Designing a minibinder against a UPF0102 protein

How do you bind a surface where charged and greasy side chains sit next to each other? That is the problem posed by our target, the UPF0102 protein SAMN05660706_10626 from Eubacteriales. The site is mainly a helix and its neighbouring loops, where arginines mingle with polar and hydrophobic residues. All the structures and outcomes here are computed predictions, not laboratory measurements.

Here is the target: MTLQRRRLGIRGENIAASYLQKKGLRIVERNYRCRLGEIDIIARDGGCLIFVEVRTKSTRTFGLPQESITAAKVRKLRRLAQYYLVQRSMGELNVRFDVVAVNCVEDMQITHIENAF

And here is the starting binder, 92 residues long: GETEEERKERIARFVRGMAAIIRANREYYLSGDADERPGIIELLEAIIRYLERSIPTLARFGFEEDVEALRELLADMRRVLAYVQRRLAASQ

A model of the two together, with the target as the first chain:
């Protein structure tokens, strides 16, 4: 990953986190990492724990950012979420997977897809 | 707010949900390629620890059917872990 792409990703995550907070979600954790991989944002809405994949683009590319999520990425995120929950013995929460797409080409457009998978 | 009985039922519901997810992913654990196996092993180890802790909790709460189902699932996950570990060892 190049330095420019890392900086873009960090900016996109900050934008996504601020957006989610403005929608009333509480950010529980950012950049969770373990041997299975990473989760960009973990947020909470009452009794619901929300695992958020942030997608960021800074160029005019074909398709929307959310259209590039692969089946492999979905499986990886589900494993990571499961690992997170069992490690913390969190027995009382509903679970949801969201995508927040941040398009930085023109007007910093944000698309939030609830229950994306 | 919540009564002790309501708390116990809420905990049992979560454990049932986790068990359902584990069952739904069984084939996935078995079908991982060489690059995925170390992560799957780590996940399976965490799942086994989770089940080992959950069983006595639900037994104390009196959820006998859940306890029996979890014991069966635990035994199955131990077999799955052993299989995946053998596949990883054979690929090295």

Two binder helices face the site. The first runs from Phe14, against the target loop around Gly91, to Tyr28 and Tyr29, near target Arg79 and Gln82. The second presents Glu36, Glu42, Leu43, Ala46 and Tyr50. Each step makes a mutation in the incumbent, the best design so far, and is judged against it.

1. Carrying Asn25Leu, the complex is predicted to be far less stable than the incumbent. Asn25, on the first helix, only grazes target Gln82, and with leucine the binder has no reliable placement. Perhaps a hydrophobic group is a poor neighbour for the glutamine's amide, although so light a contact hardly explains so large a loss. We keep asparagine.

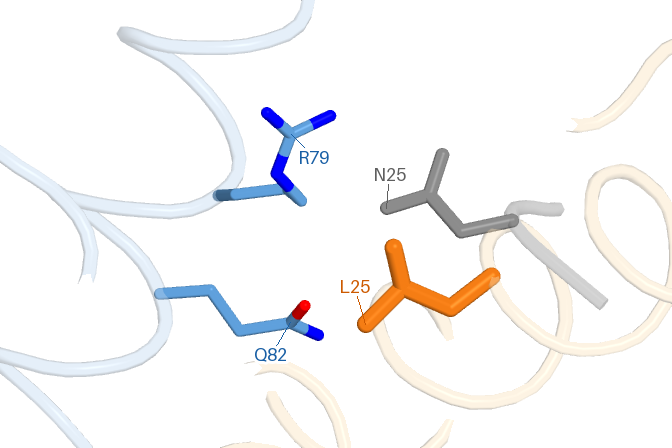
Asn25Leu is laid onto the earlier design's pose near target Arg79 and Gln82, with the old side chain gray, the new one orange and target residues blue. Each close-up shows one of several predicted models, with close polar atoms joined by dashes; a bond that most other predictions lack is treated as absent in the text.

2. The expected effect of Tyr50Trp is weaker binding. Tyr50, on the second helix, rests against target Val86, whereas the tryptophan variant cannot be positioned with confidence. Both side chains are aromatic, so the trouble may be the larger ring system or the missing hydroxyl. Tyrosine stays.

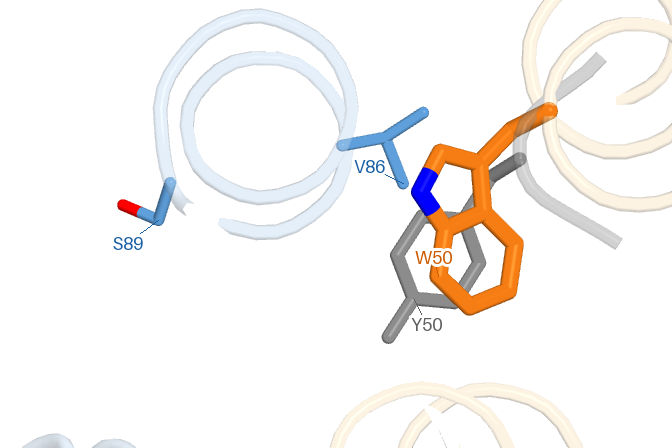
Tyr50Trp is shown with target Val86 and Ser89.

3. Leu43Ile gives a predicted loss of affinity. Leu43 sits on the second helix at the centre of the interface, against target Arg79, Gln82 and Tyr83. With isoleucine, the arrangement of the complex becomes uncertain. Moving the branch closer to the backbone preserves size but changes shape, which this incumbent seems unable to accommodate. We retain leucine.

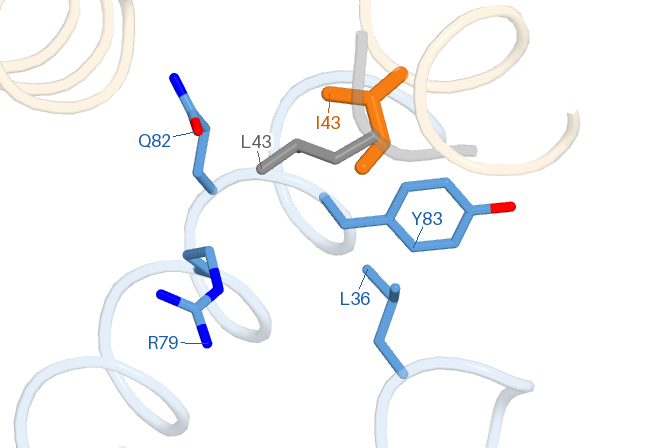
Leu43Ile appears among target Leu36, Arg79, Gln82 and Tyr83.

4. With Ala46Asn, the modelled complex appears less stable than the incumbent. The methyl group of Ala46, on the second helix, lies against target Tyr83, and the variant yields no trustworthy pose. Asparagine is both larger and more polar, and either property could spoil a close fit to an aromatic ring. Alanine remains.

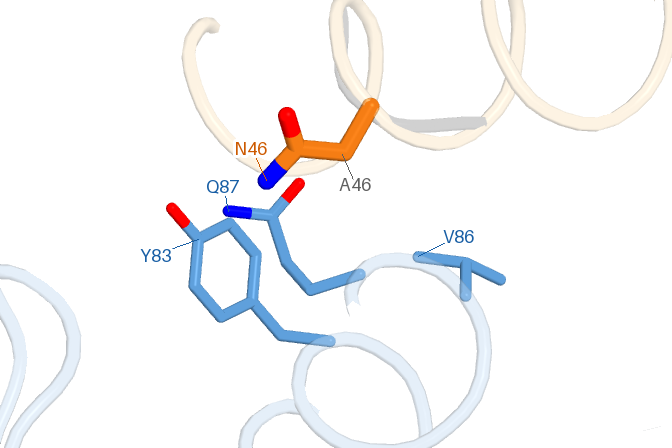
Ala46Asn is overlaid on the earlier design's pose beside target Tyr83, Val86 and Gln87.

5. Ala46Leu is expected to make binding far weaker. Where alanine fits against target Tyr83, leucine leaves us without a dependable model of the interface. Because leucine is hydrophobic, polarity cannot explain both losses at this position, and lack of room is the more plausible common cause. We set the mutation aside.

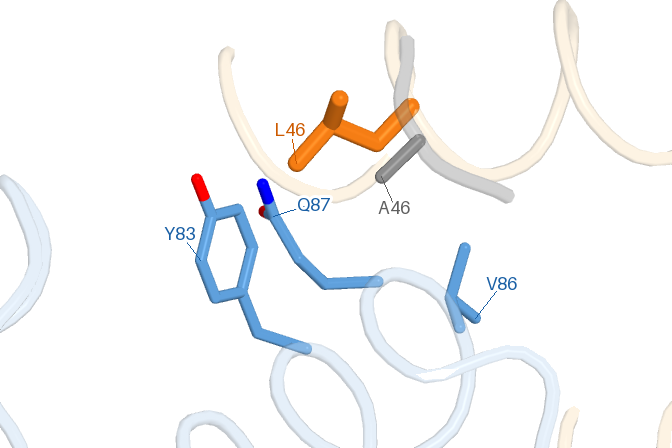
Ala46Leu is drawn with target Tyr83, Val86 and Gln87.

6. For Ala46Phe, the prediction is a large loss of affinity. You might imagine the new ring stacking on target Tyr83 in place of alanine's small contact, but no convincing complex emerges. An amide, a branched hydrocarbon and a ring all fare worse than a methyl, suggesting that the helices approach closely here. We stay with alanine.

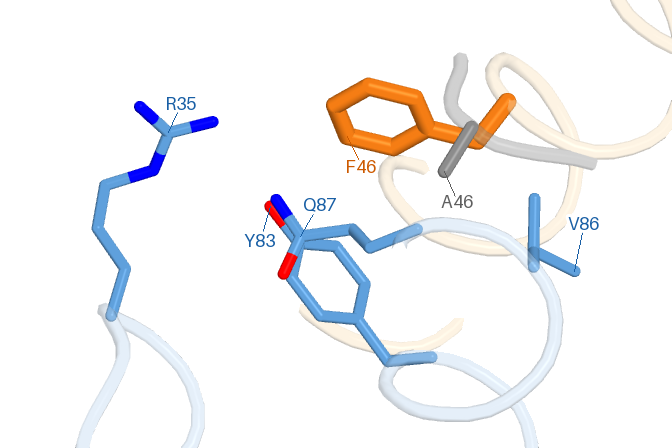
Ala46Phe is seen alongside target Arg35, Tyr83, Val86 and Gln87.

7. Carrying Ser31Ala, the complex is computed to be more stable than the incumbent. Position 31 lies in a binder loop, and neither residue keeps up a contact with the target in this comparison. Elsewhere, binder Tyr28 loses its packing against target Arg75. The contacts do not explain the gain, though a change in the loop's preferred shape is possible. Ser31Ala joins the incumbent.

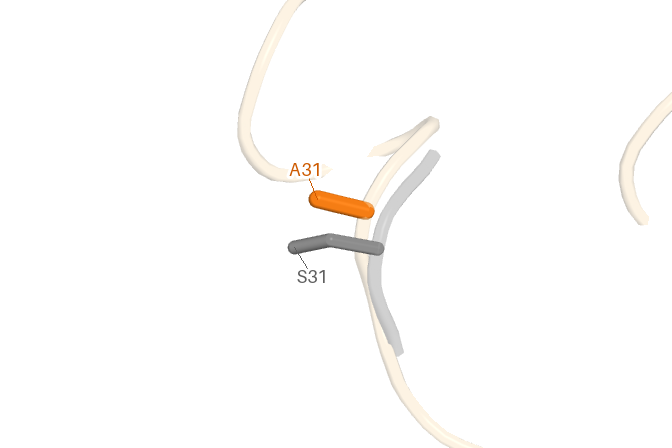
Ser31Ala is shown with no target residue close enough to draw.

8. The predicted effect of Leu43Val is much weaker binding. Leucine reaches target Arg79, Gln82 and Tyr83, while the valine variant has no well-defined position on the target. Valine branches next to the backbone, as isoleucine does, but has one carbon fewer, so it probably leaves this central space underfilled. We keep Leu43.

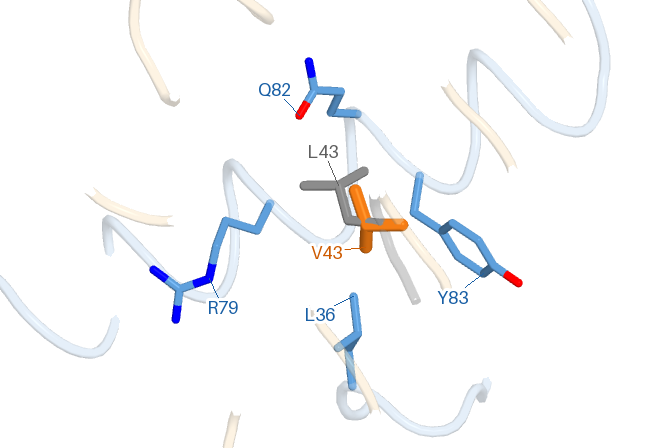
Leu43Val is pictured with target Leu36, Arg79, Gln82 and Tyr83.

9. Ile47Ser leaves predicted affinity about the same. Ile47, on the second helix, just brushes target Gln82. Serine forms a hydrogen bond to that glutamine, and binder Leu43 picks up packing against target Leu36. Why no gain? Polar groups give up bonds to water when they pair, so the exchange may simply break even. The incumbent keeps isoleucine.

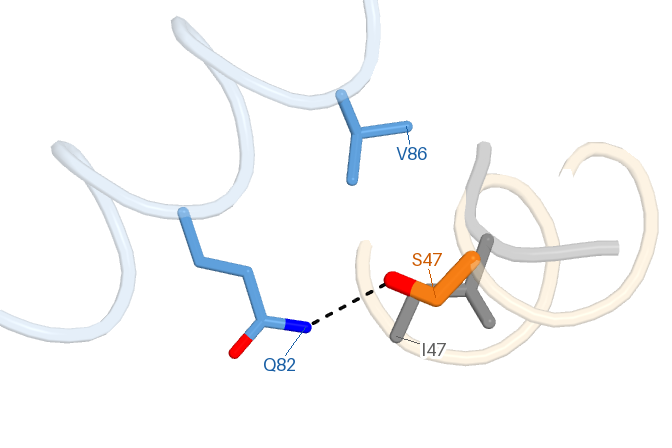
Ile47Ser appears beside target Gln82 and Val86.

10. With Gly39Met, the modelled complex looks less stable than the incumbent. Gly39, on the second helix, scarcely meets target Leu36, and methionine packs against it. However, the incumbent's salt bridge from binder Arg13 to target Glu92 disappears. In this design, the local packing may come at a cost elsewhere in the interface. Glycine stays.

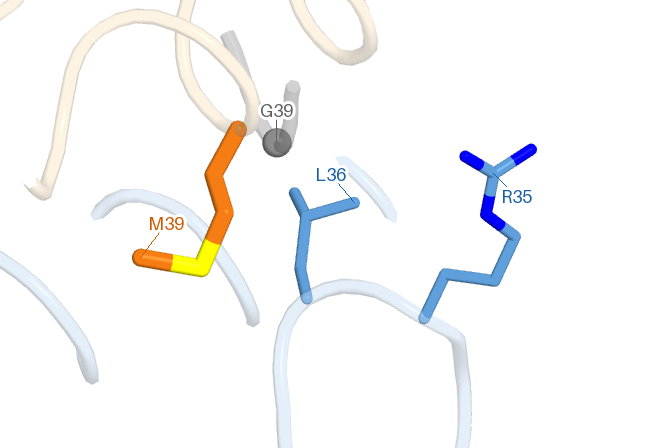
Gly39Met is shown with target Arg35 and Leu36.

11. Glu36Ile is expected to weaken binding greatly. In the incumbent, Glu36 on the second helix forms salt bridges with target Arg75 and Arg79, and with isoleucine the binder cannot be reliably placed. The likely reason is that a hydrocarbon offers this positive patch neither a countercharge nor hydrogen bonds. We retain glutamate.

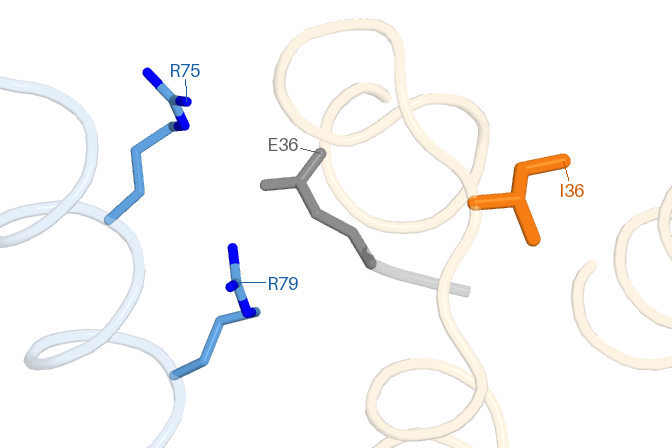
Ala-free of any other change, Glu36Ile is laid onto the earlier design's pose near target Arg75 and Arg79.

12. Met18Glu brings a large predicted loss of affinity. Met18, on the first helix, lies across target Leu85 and Val86, and the variant finds no credible bound arrangement. Pressing a carboxylate against those hydrophobic residues would probably strip away its water with little in return. Methionine remains.

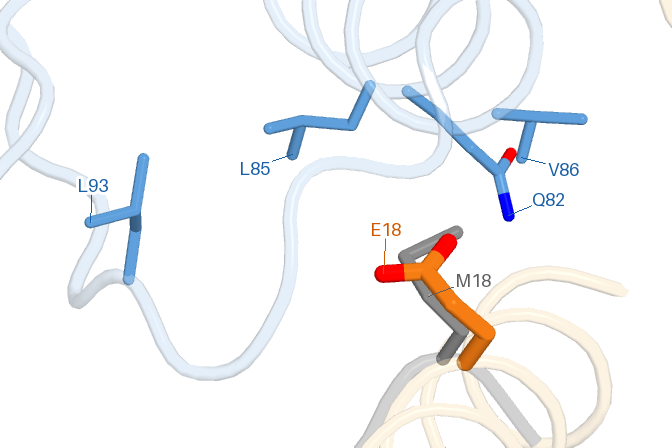
Met18Glu is drawn among target Gln82, Leu85, Val86 and Leu93.

13. Carrying Phe14Ser, the complex is predicted to be far more stable than the incumbent. Before the mutation, the ring on the first helix leans on target Glu92. Serine still touches Glu92, but also hydrogen bonds to it and to the backbone of target Ser89 and Gly91. A small hydroxyl seems to suit this loop because it can satisfy polar groups that a phenyl ring merely covers. The gain comes despite losing the salt bridge between binder Arg13 and target Glu92. We carry Phe14Ser forward with Ser31Ala.

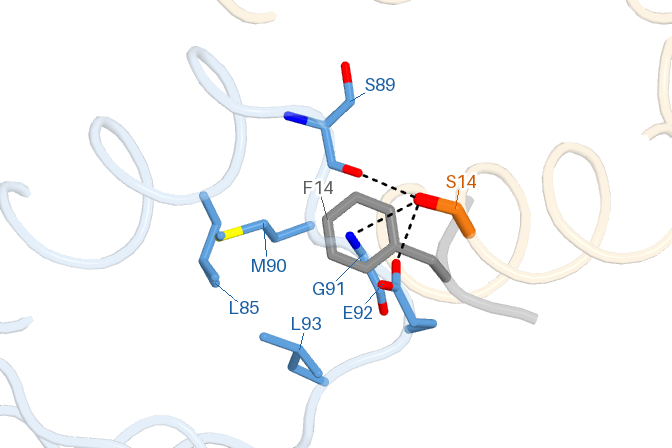
Phe14Ser is shown with target Leu85 and the stretch from Ser89 to Leu93.

14. The expected effect of Leu43Ile in this new incumbent is that binding gets neither appreciably stronger nor weaker. Isoleucine keeps leucine's contacts with target Arg79 and Tyr83 but trades Gln82 for Leu36. Elsewhere, binder Met18 and Ile21 gain packing on target Met90 and Leu85, respectively, and a backbone hydrogen bond links binder Ile22 with target Gln82. Binder Asn25 stops packing on target Gln82, as does binder Glu42 on target Arg35. These adjustments may offset the penalty seen in step 3. With no advantage to changing, we keep leucine.

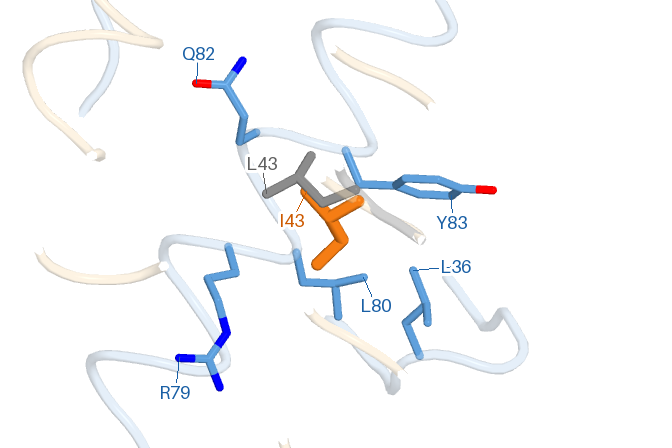
Leu43Ile appears with target Leu36, Arg79, Leu80, Gln82 and Tyr83.

15. Tyr29Ser gives a predicted gain in affinity. Tyr29, on the first helix, packs against target Gln82 and hydrogen bonds to it, whereas serine has no persistent target contact. Binder Asn25 also lets go of Gln82, and binder Glu42 leaves target Leu36. In exchange, binder Met18 reaches target Met90, binder Tyr28 gains a backbone hydrogen bond with target Arg79, and Glu42 hydrogen bonds to target Tyr83. Removing the ring may let the rest of the interface settle more favorably. Tyr29Ser enters the incumbent.

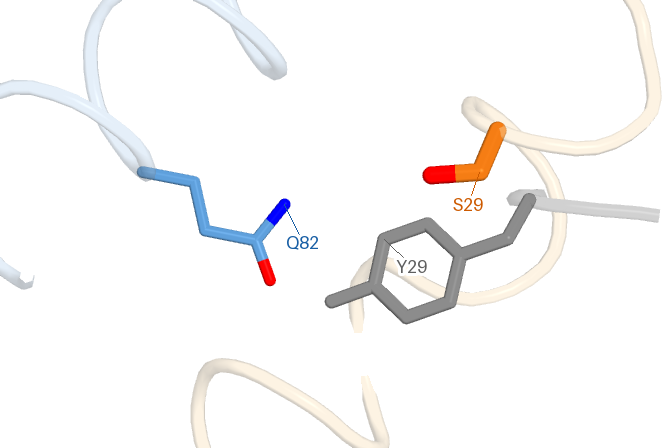
Tyr29Ser is pictured beside target Gln82.

16. With Gly39Met in this background, the modelled complex appears about as stable as the incumbent. Glycine only skims target Arg35 and Leu36, while methionine packs against target Leu36, Lys76, Arg79 and Leu80. Binder Ala31 also gains a backbone hydrogen bond with target Arg79. But binder Glu42 gives up its hydrogen bond and packing with target Tyr83 for contact with Leu36, which binder Leu43 now loses. As in step 10, methionine's packing seems to cost something elsewhere, although here the trade is even. We keep glycine.

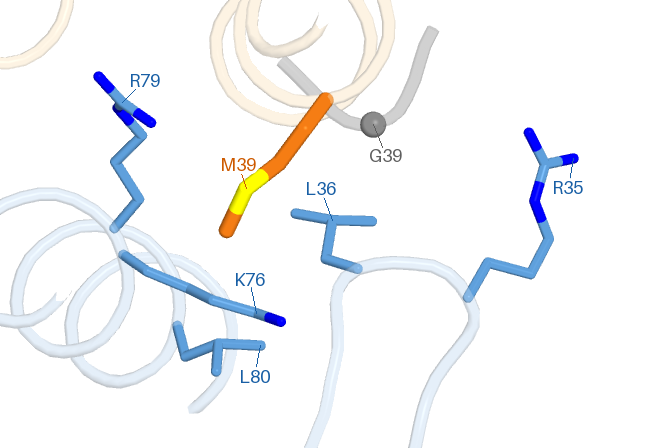
Gly39Met is seen among target Arg35, Leu36, Lys76, Arg79 and Leu80.

The best design overall carries Phe14Ser, Tyr29Ser and Ser31Ala, and is predicted to bind far better than the start, with a confidently modelled interface.

Here is its sequence: GETEEERKERIARSVRGMAAIIRANREYSLAGDADERPGIIELLEAIIRYLERSIPTLARFGFEEDVEALRELLADMRRVLAYVQRRLAASQ

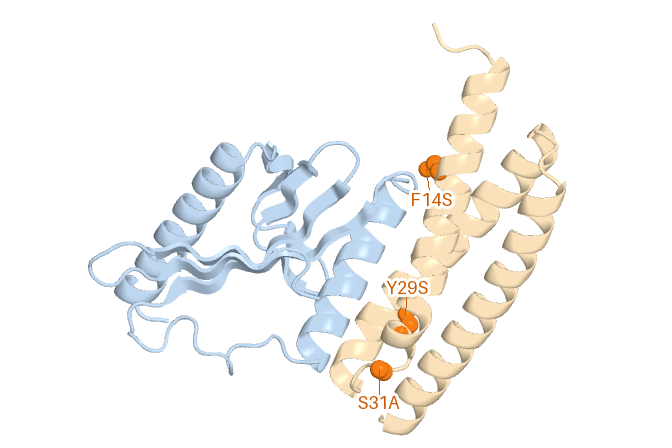
The whole final complex shows the target in pale blue and the binder in pale orange, with side chains that differ from the start as orange spheres.

So what does this target want? At the ends of the site, the predictions favor polar partners: a small hydroxyl at binder position 14 for the target loop from Ser89 to Glu92, and a carboxylate at 36 for target Arg79. Binder Glu42 also pairs with target Arg35 and Tyr83, and binder Tyr28 lies against target Arg75 and Arg78, though no mutation tests either directly.

In between, the predictions favor closely fitted hydrophobic side chains. Binder Met18 covers target Leu85 and Val86, Leu43 fills the centre, Ala46 sits against target Tyr83, and Tyr50 meets target Val86. At binder positions 29 and 31 they favor serine and alanine, apparently for indirect reasons.

They argue against enlarging binder position 46 or 50, shortening 43, putting a negative charge at 18, or making 25 or 36 hydrophobic. And they favor judging each mutation within the whole interface, because an added contact need not improve predicted binding, and the same mutation can fare differently once other positions change.